# Fitting a helical minibinder to Hcp1

Let's begin with a phenylalanine. It sits in a loop of our target, an Hcp1-family type VI secretion system effector from Planctomycetia, where its ring meets two helices of the starting minibinder.

Here is the target: MILLKLDGVTGDSQIPGYEDWIACTSCSWNIERTFSESAKAGTLDVNVGVAEIPPITLGKSFDVASVYLMQNAIAGGALGTAAQIHFLSTSGTEGTGAIYLEYKLFNPIVASWSISGDEDERPTEEVTLWYWKIWMQYYASTDGKNYVGKGNKGWDRTKNKSWDGK

And here is the 76-residue binder we start from: HDDDDDEPLSEKIKAMIRQGIKMLKAEAKRDPLARALYYGFLFVAEENPKNRKKVLRQFFKAMEPLKEILEKRRQQ

Predicted structure:
Amino acid sequence: MILLKLDGVTGDSQIPGYEDWIACTSCSWNIERTFSESAKAGTLDVNVGVAEIPPITLGKSFDVASVYLMQNAIAGGALGTAAQIHFLSTSGTEGTGAIYLEYKLFNPIVASWSISGDEDERPTEEVTLWYWKIWMQYYASTDGKNYVGKGNKGWDRTKNKSWDGK
Amino acid sequence: HDDDDDEPLSEKIKAMIRQGIKMLKAEAKRDPLARALYYGFLFVAEENPKNRKKVLRQFFKAMEPLKEILEKRRQQ
């Protein structure tokens, strides 16, 4: 299960601990490097570009948040300071599942919004968020019951260096 | 019921939708963005499957003049 908290945008989640969050069906973060070739002075060189830190893409069904996201994508406007994305595992005995992966975004911006569907069912949408900083935290359990933070990493676009999530 | 996307909305969300519809109703007659937002709220609120199809068709019709704006944002 994937849940998004986006400052300035109210979702319709009623999951305990995630009230008013936005329910998502997918989350992807694709980091790519480019390769280029240069043929100078009779030699072929392959240049490896710097990794591009891409926007993060969320898939979701159309809900109340979609109206506000569409407005922001078309007319602009401020989102708040932050976004959070929680990936929840299934729980065997306790209510809401445990977090196993978490993202934090600083100064999120709707970079794109798209909608897809037919007239038979609720439309599906993709929303792409840009950010100035991103931070990621992984959680793991060795006993299948207790989850603890195991690793984190963040990136600051404005300084092209690590960010500690604060 | 036969459709899993018919989950009940909270009273808070219902109130937000009613307010959005109220604020957008007049402007939706003149402005393409307001019209798309208006039908978006109507779609979220509509529980009857046949009416939802009608509302969704109106929503996509309202989106047509907005396509160029969305396309430019995607390319930036």
């Amino acid at each position: 299960m994937i849940l998004l908290k986006l400052d300035g945008v109210t979702g319709d989640s009623q999951i305990p601990g995630y009230e008013d969050w936005i329910a998502c069906t997918s989350c992807s973060w694709n980091i790519e490097r480019t390769f280029s070739e240069s043929a100078k002075a009779g030699t072929l060189d392959v240049n490896v570009g710097v990794a591009e830190i891409p926007p993060i893409t969320l898939g979701k069904s159309f809900d109340v948040a979609s109206v506000y996201l569409m407005q922001n994508a078309i007319a602009g406007g401020a989102l708040g300071t932050a976004a959070q994305i929680h990936f929840l595992s299934t729980s065997g005995t306790e209510g809401t599942g445990a977090i196993y992966l978490e993202y934090k975004l600083f100064n999120p911006i709707v970079a794109s919004w798209s909608i897809s569907g037919d007239e038979d069912e609720r439309p599906t949408e993709e929303v792409t968020l840009w950010y100035w900083k991103i931070w990621m935290q992984y959680y793991a359990s060795t006993d299948g019951k207790n989850y603890v933070g195991k690793g984190n990493k963040g990136w600051d676009r404005t300084k092209n260096k690590s960010w500690d999530g604060k | 019921h036969d459709d899993d996307d018919d989950e009940p909305l909270s009273e808070k969300i219902k109130a937000m939708i009613r307010q959005g519809i109220k604020m957008l109703k007049a402007e939706a007659k003149r402005d393409p963005l307001a019209r798309a937002l208006y039908y978006g709220f109507l779609f979220v609120a509509e529980e009857n499957p046949k009416n939802r199809k009608k509302v969704l068709r109106q929503f996509f019709k309202a989106m047509e003049p907005l396509k160029e704006i969305l396309e430019k944002r995607r390319q930036q």

That ring is the target's Phe62. Beside it runs a helix bearing Val64, Val67, Met70 and Ile74, with Trp113 and Ile115 on a nearby strand and acidic loops around the edge. Our binder meets this surface with three helices.

Every structure here is predicted, and every outcome is computed from its modelled interface rather than measured. A script picks the swaps, all in the binder, and each candidate is compared with the best design so far, the parent sequence.

## Asp3Val, Leu37Met and Phe41Tyr

Our opening candidate combines Asp3Val, Leu37Met and Phe41Tyr, and it is predicted to bind more tightly. In helix 2, Met37 lies against the target's Val67, Met70 and Gln71, just as leucine does. Tyr41 keeps the target's Val67 but leaves Tyr68, and Val3, in the opening loop, only grazes the surface.

Elsewhere, binder Leu33 reaches the target's Gln71, while binder Lys53 loses its salt bridge to Asp120. This mixed ledger doesn't explain the gain, but all three swaps enter the parent sequence.

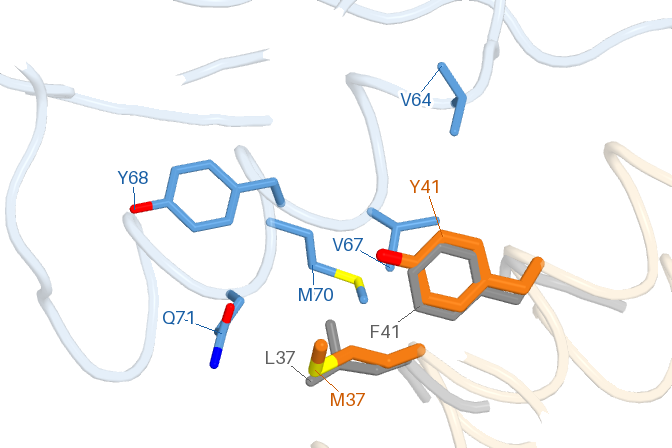
Leu37Met and Phe41Tyr near the target's Val67, Tyr68, Met70 and Gln71, with old side chains gray, new ones orange and target residues blue. In every panel, a dashed line is a polar contact in that particular model; the discussion ignores those that don't recur across predictions.

## Ala36Val, Met37Tyr and Phe59Trp

Together, Ala36Val, Met37Tyr and Phe59Trp are predicted to be severely damaging. No reliable pose emerges, so we reason from the parent sequence, where all three positions touch the target's Met70 from helices 2 and 3. Each swap adds bulk, and crowding around that methionine is a plausible cause.

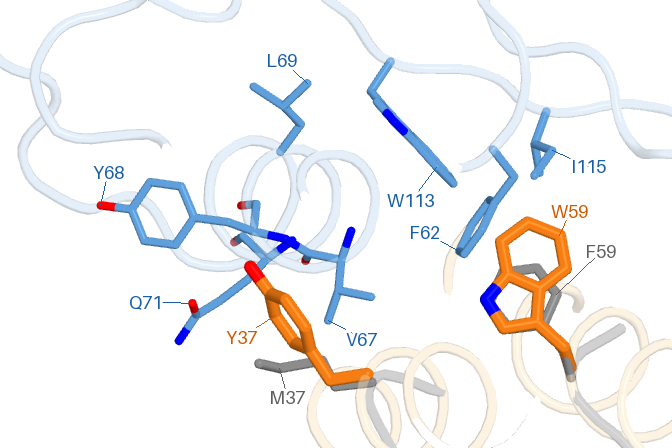
Met37Tyr and Phe59Trp, overlaid on the parent's pose, near target Phe62, Val67, Gln71 and Ile115.

## Met37Leu, Gly40Trp and Leu56Asn

With Met37Leu, Gly40Trp and Leu56Asn, the candidate ranks far worse and has no trustworthy placement. Leucine at 37 already docks in the starting design, so suspicion falls on the other two. Gly40 in helix 2 skims the target's Phe62 and Val67, probably leaving little room for an indole. In helix 3, a polar asparagine replaces a leucine that covers the target's Pro123.

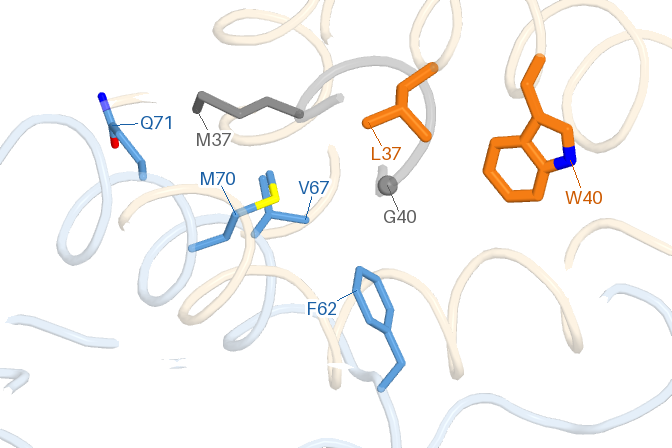
Gly40Trp and Met37Leu, overlaid on the parent's pose, beside target Phe62, Val67, Met70 and Gln71.

## Ile13Arg, Phe59Tyr and Leu66Glu

Now take Ile13Arg, Phe59Tyr and Leu66Glu, which are expected to hurt badly. The model cannot settle on a complex. In the parent sequence, Ile13 of helix 1 rests on the target's Asp12 and Val64, Phe59 on its Phe62, Met70 and Ile115, and Leu66 on its Ile74. Burying a charge or a hydroxyl costs hydration, and any of the three might pay that price.

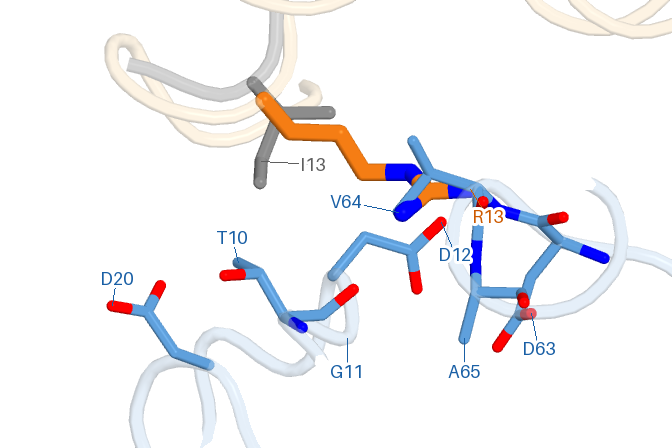
Ile13Arg, overlaid on the parent's pose, near target Asp12 and Val64.

## Pro8Leu, Leu9Arg and Ile17Met

The trio Pro8Leu, Leu9Arg and Ile17Met is predicted to diminish binding sharply. In the opening loop, position 8 loses its backbone hydrogen bond to the target's Gln14. Arg9 abandons the target's Asp12 for Glu19 and a salt bridge with Asp20, while Met17 stays on Val64. Notice that a new salt bridge doesn't rescue the candidate; perhaps the loop's original seating matters more.

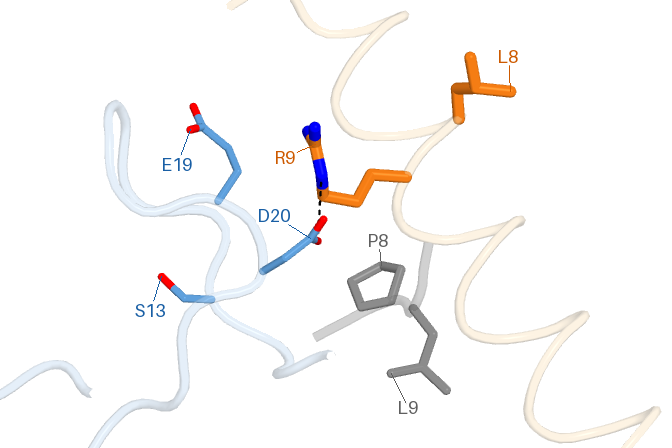
Leu9Arg and Pro8Leu near target Glu19 and Asp20, with the old binder overlaid on the new pose.

## Ala36Gln, Val44Met and Arg57Gln

Ala36Gln, Val44Met and Arg57Gln rank far worse as a set, leaving the pose uncertain. In the parent sequence, Ala36 touches the target's Met70, and Val44 nestles against its Phe62, Asp63 and Val64. Longer side chains may not fit these helix 2 positions. Glutamine also cannot keep the salt bridge from binder Arg57 to target Glu119.

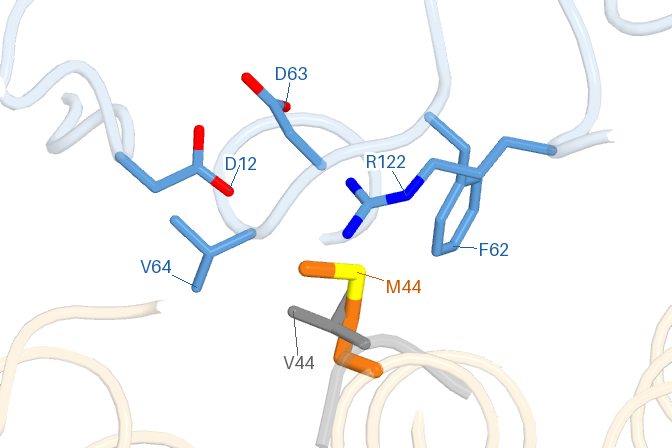
Val44Met beside target Phe62, Asp63 and Val64.

## Ser10Asp, Arg57Leu and Met63Gln

Combine Ser10Asp, Arg57Leu and Met63Gln, and the binder is predicted to bind much more weakly. Asp10 brushes the target's Gln14 as serine does, but Leu57 gives up the salt bridge to Glu119. In helix 3, Gln63 only grazes the target's Met70 and Trp113, where methionine sits snugly, and binder Leu70 loses Trp113 too. A polar amide seems a poor partner for that greasy patch, though the lost charge may also count.

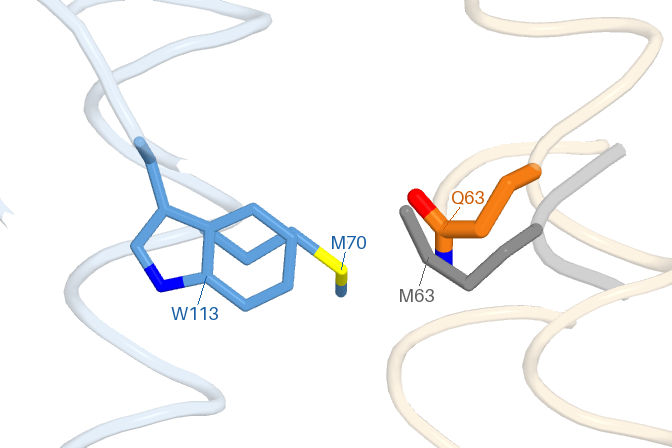
Met63Gln next to target Met70 and Trp113.

## Arg52Asp, Arg57Gly and Phe59Ala

Next come Arg52Asp, Arg57Gly and Phe59Ala, all in helix 3 and jointly predicted to be very damaging. We get no dependable pose. Binder Arg52 lies near the target's Arg122, so reversing its charge looks attractive on paper. But Gly57 removes a salt bridge and may loosen the helix, while Ala59 strips away the ring that meets the target's Phe62, Met70 and Ile115. Those losses could hide any benefit.

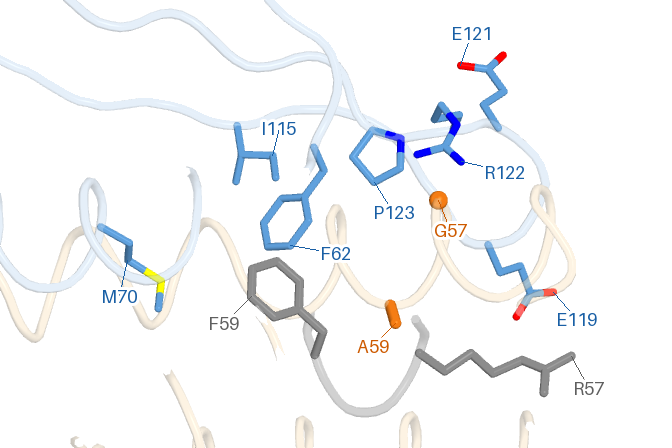
Phe59Ala and Arg57Gly, overlaid on the parent's pose, near target Phe62, Met70, Ile115 and Glu119.

## Ile13Val, Phe43Tyr and Phe60Trp

The combination of Ile13Val, Phe43Tyr and Phe60Trp is predicted to boost binding. Val13 keeps the target's Asp12 and Val64, and Tyr43 adds the target's Arg122 to Phe62 and Pro123.

Now look at position 60 in helix 3. Phenylalanine touches the target's Ile115 and Gly117; tryptophan also spreads over Ser116 and Pro123 and hydrogen-bonds to the backbone of Asp118. An indole offers both a broad face and an NH donor, which suits a strand running into a loop. That is a likely contributor, although no candidate isolates it. All three swaps join the parent sequence.

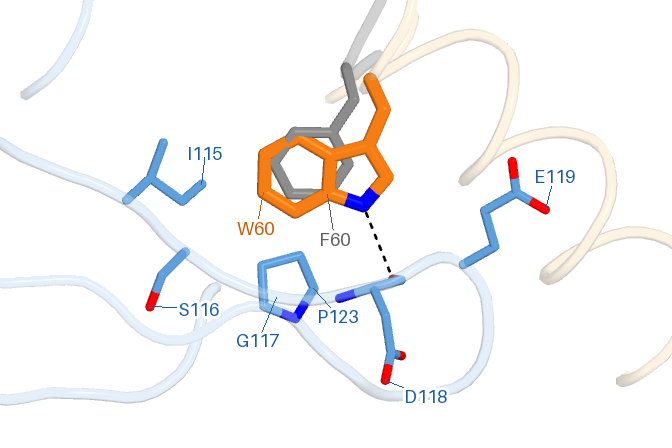
Phe60Trp among target Ile115, Ser116, Gly117, Asp118 and Pro123.

## Val13Glu, Tyr43Leu and Glu68Lys

Against this new parent sequence, Val13Glu, Tyr43Leu and Glu68Lys are expected to hurt. Glu13 still reaches the target's Val64 but puts a negative charge beside Asp12, and neighboring binder residues Leu9 and Ile17 lose their contacts. Leu43 lets go of the target's Arg122, while position 68 stays off the interface. Repulsion and reduced packing are both reasonable suspects.

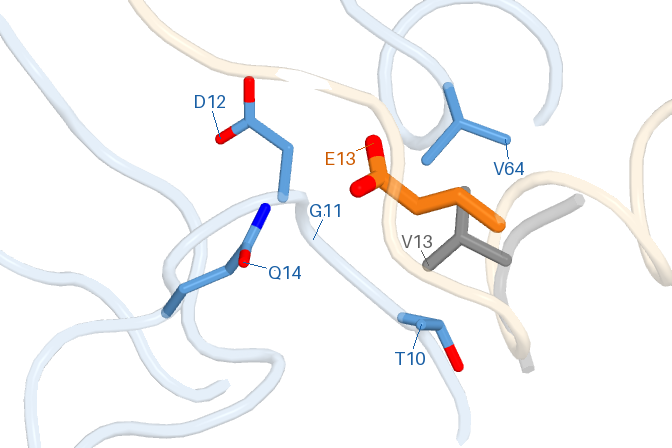
Val13Glu beside target Asp12 and Val64.

## Arg30His, Arg74Lys and Gln75Asn

Arg30His, Arg74Lys and Gln75Asn are predicted to be tolerated, with essentially no change. Positions 30 and 75 have no lasting target contact before or after. Lys74 drops arginine's contact with the target's Ser112, which suggests this touch at the end of helix 3 is dispensable. The parent sequence stays.

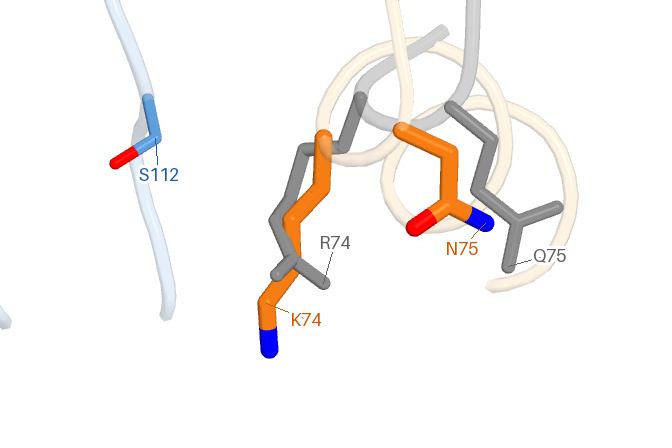
Arg74Lys and Gln75Asn near target Ser112.

## Asp5Asn, Met63Leu and Arg74Lys

With Asp5Asn, Met63Leu and Arg74Lys, we rank about level and keep the parent sequence. Position 5 remains free of the target, and Lys74 only brushes it. Leu63 lightly touches the target's Met70, Trp113 and Ile115, while binder Phe59 picks up Met70 and binder Leu33 loses it. Compare the earlier glutamine: both loosen the contact, but leucine stays hydrophobic, which may be what this position needs.

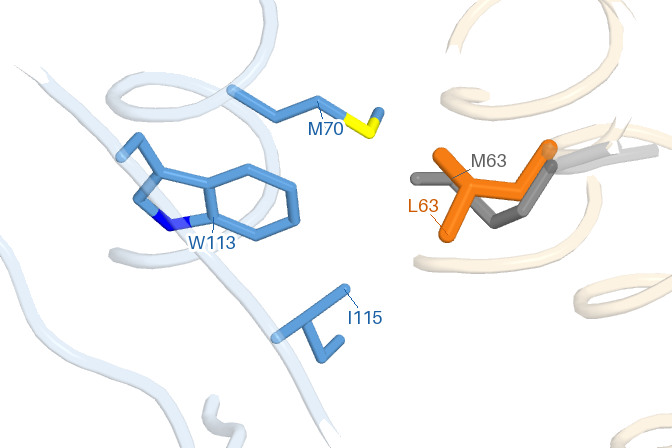
Met63Leu near target Met70, Trp113 and Ile115.

## Arg30His, Leu42Lys and Lys53Arg

The swaps Arg30His, Leu42Lys and Lys53Arg are predicted to be neutral, so they aren't carried forward. Positions 30 and 42 make no sustained contact with the target. In the current parent sequence, Lys53 of helix 3 again pairs with the target's Asp120, and arginine preserves that salt bridge. Either positive side chain appears to serve.

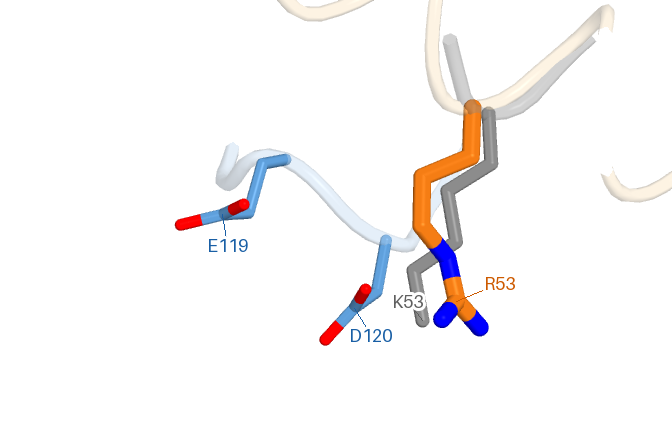
Lys53Arg near target Glu119 and Asp120.

## Leu9Asn, Lys12Asn and Met37Thr

A candidate carrying Leu9Asn, Lys12Asn and Met37Thr is predicted to bind far more weakly. Asn9 only skims the target's Asp12, where leucine packs, and Asn12 forfeits helix 1's salt bridge to Asp20. The short Thr37 holds the target's Val67 and Gln71 but no longer reaches Met70. Binder Tyr41 also slips off the target's Val64, so the cost may be spread over several sites.

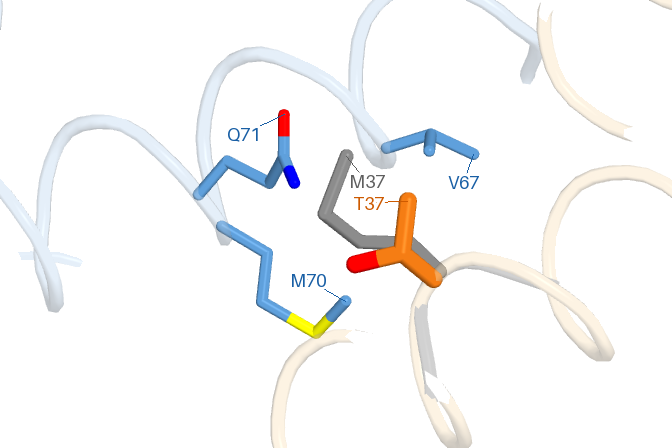
Met37Thr facing target Val67, Met70 and Gln71.

## Leu9Ile, Leu56Glu and Met63Leu

Leu9Ile, Leu56Glu and Met63Leu together rank worse. Ile9 loosens the contact with the target's Asp12, and Leu63 again touches only lightly, something we have seen tolerated. Glu56 keeps the target's Pro123 but loses Glu119, and binder Trp60 loses its hydrogen bond to Asp118. A carboxylate is probably unwelcome beside this acidic loop, though position 9 may share the blame.

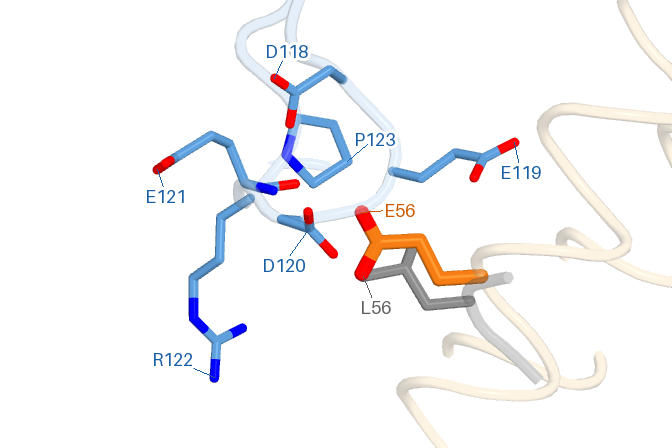
Leu56Glu beside the target loop from Asp118 to Pro123.

## Ser10Thr, Arg57Asn and Arg73Trp

Here Ser10Thr, Arg57Asn and Arg73Trp are predicted to diminish binding. Thr10 keeps the target's Gln14, and Asn57 grazes Glu119, as arginine now does in the parent sequence. Near the end of helix 3, Arg73 hydrogen-bonds to the backbone of the target's Ala73 and Ile74. Tryptophan trades those bonds for one to Ala111, and packs against Ala73, Ala111 and Ser112. Arginine may suit the exposed carbonyls at the target helix's end better, but the contacts alone don't settle it.

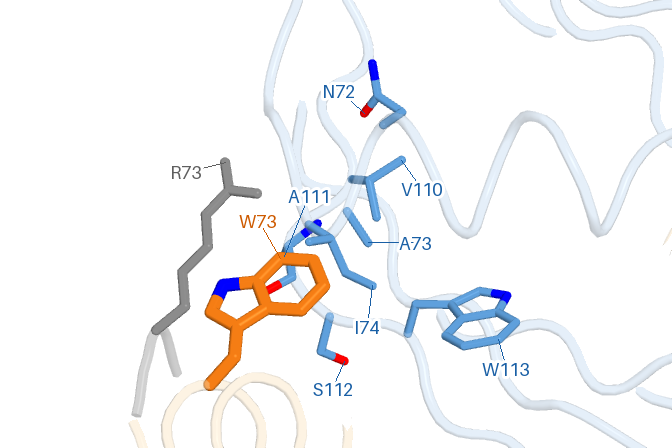
Arg73Trp near target Ala73, Ile74, Ala111 and Ser112.

## Glu7Asp, Gly40Arg and Arg52Asn

Glu7Asp, Gly40Arg and Arg52Asn are expected to hurt severely, and the model finds no convincing complex. Asp7 shortens a residue that hardly reaches the target's Gln14, and Asn52 removes a like charge near its Arg122. The most drastic swap is at 40, where a long, charged side chain would have to fit against the target's Phe62 and Val67. As with tryptophan there, lack of room is a likely explanation.

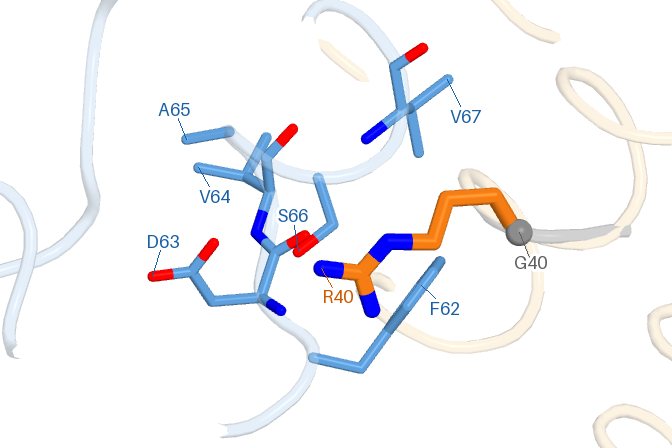
Gly40Arg, overlaid on the parent's pose, near target Phe62, Val64 and Val67.

## The best design

Our best design carries Asp3Val, Ile13Val, Leu37Met, Phe41Tyr, Phe43Tyr and Phe60Trp. It ranks far better than the start, and its interface is predicted with confidence.

Its sequence is: HDVDDDEPLSEKVKAMIRQGIKMLKAEAKRDPLARAMYYGYLYVAEENPKNRKKVLRQFWKAMEPLKEILEKRRQQ

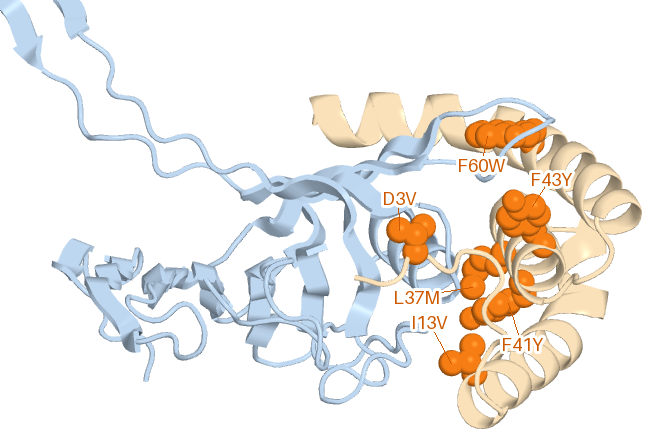
The final complex, with the target pale blue, the binder pale orange and side chains that differ from the start as orange spheres.

## What this target wants

So what do the predictions favor? Because the swaps come in groups, these preferences are inferences. At the center, they favor hydrophobic cover for the target's Phe62, its helix and the neighboring strand. In the binder, that means valine or isoleucine at 13, methionine or leucine at 37 and 63, phenylalanine at 59 and leucine at 66. Close-fitting positions appear to need small residues: Ala36, Gly40 and Val44.

Toward the target's acidic loop, the favored binder residues are Tyr43, Leu56 and Trp60, with its backbone hydrogen bond, plus a positive charge at 53. At the edges, the models favor keeping Pro8, Leu9, the Lys12 salt bridge, Arg57 and Arg73, while positions such as 30, 42, 74 and 75 appear more forgiving.

What they disfavor is bulk at the tight positions, polar groups in the hydrophobic center, and acidic side chains at 13 or 56, beside the target's own carboxylates.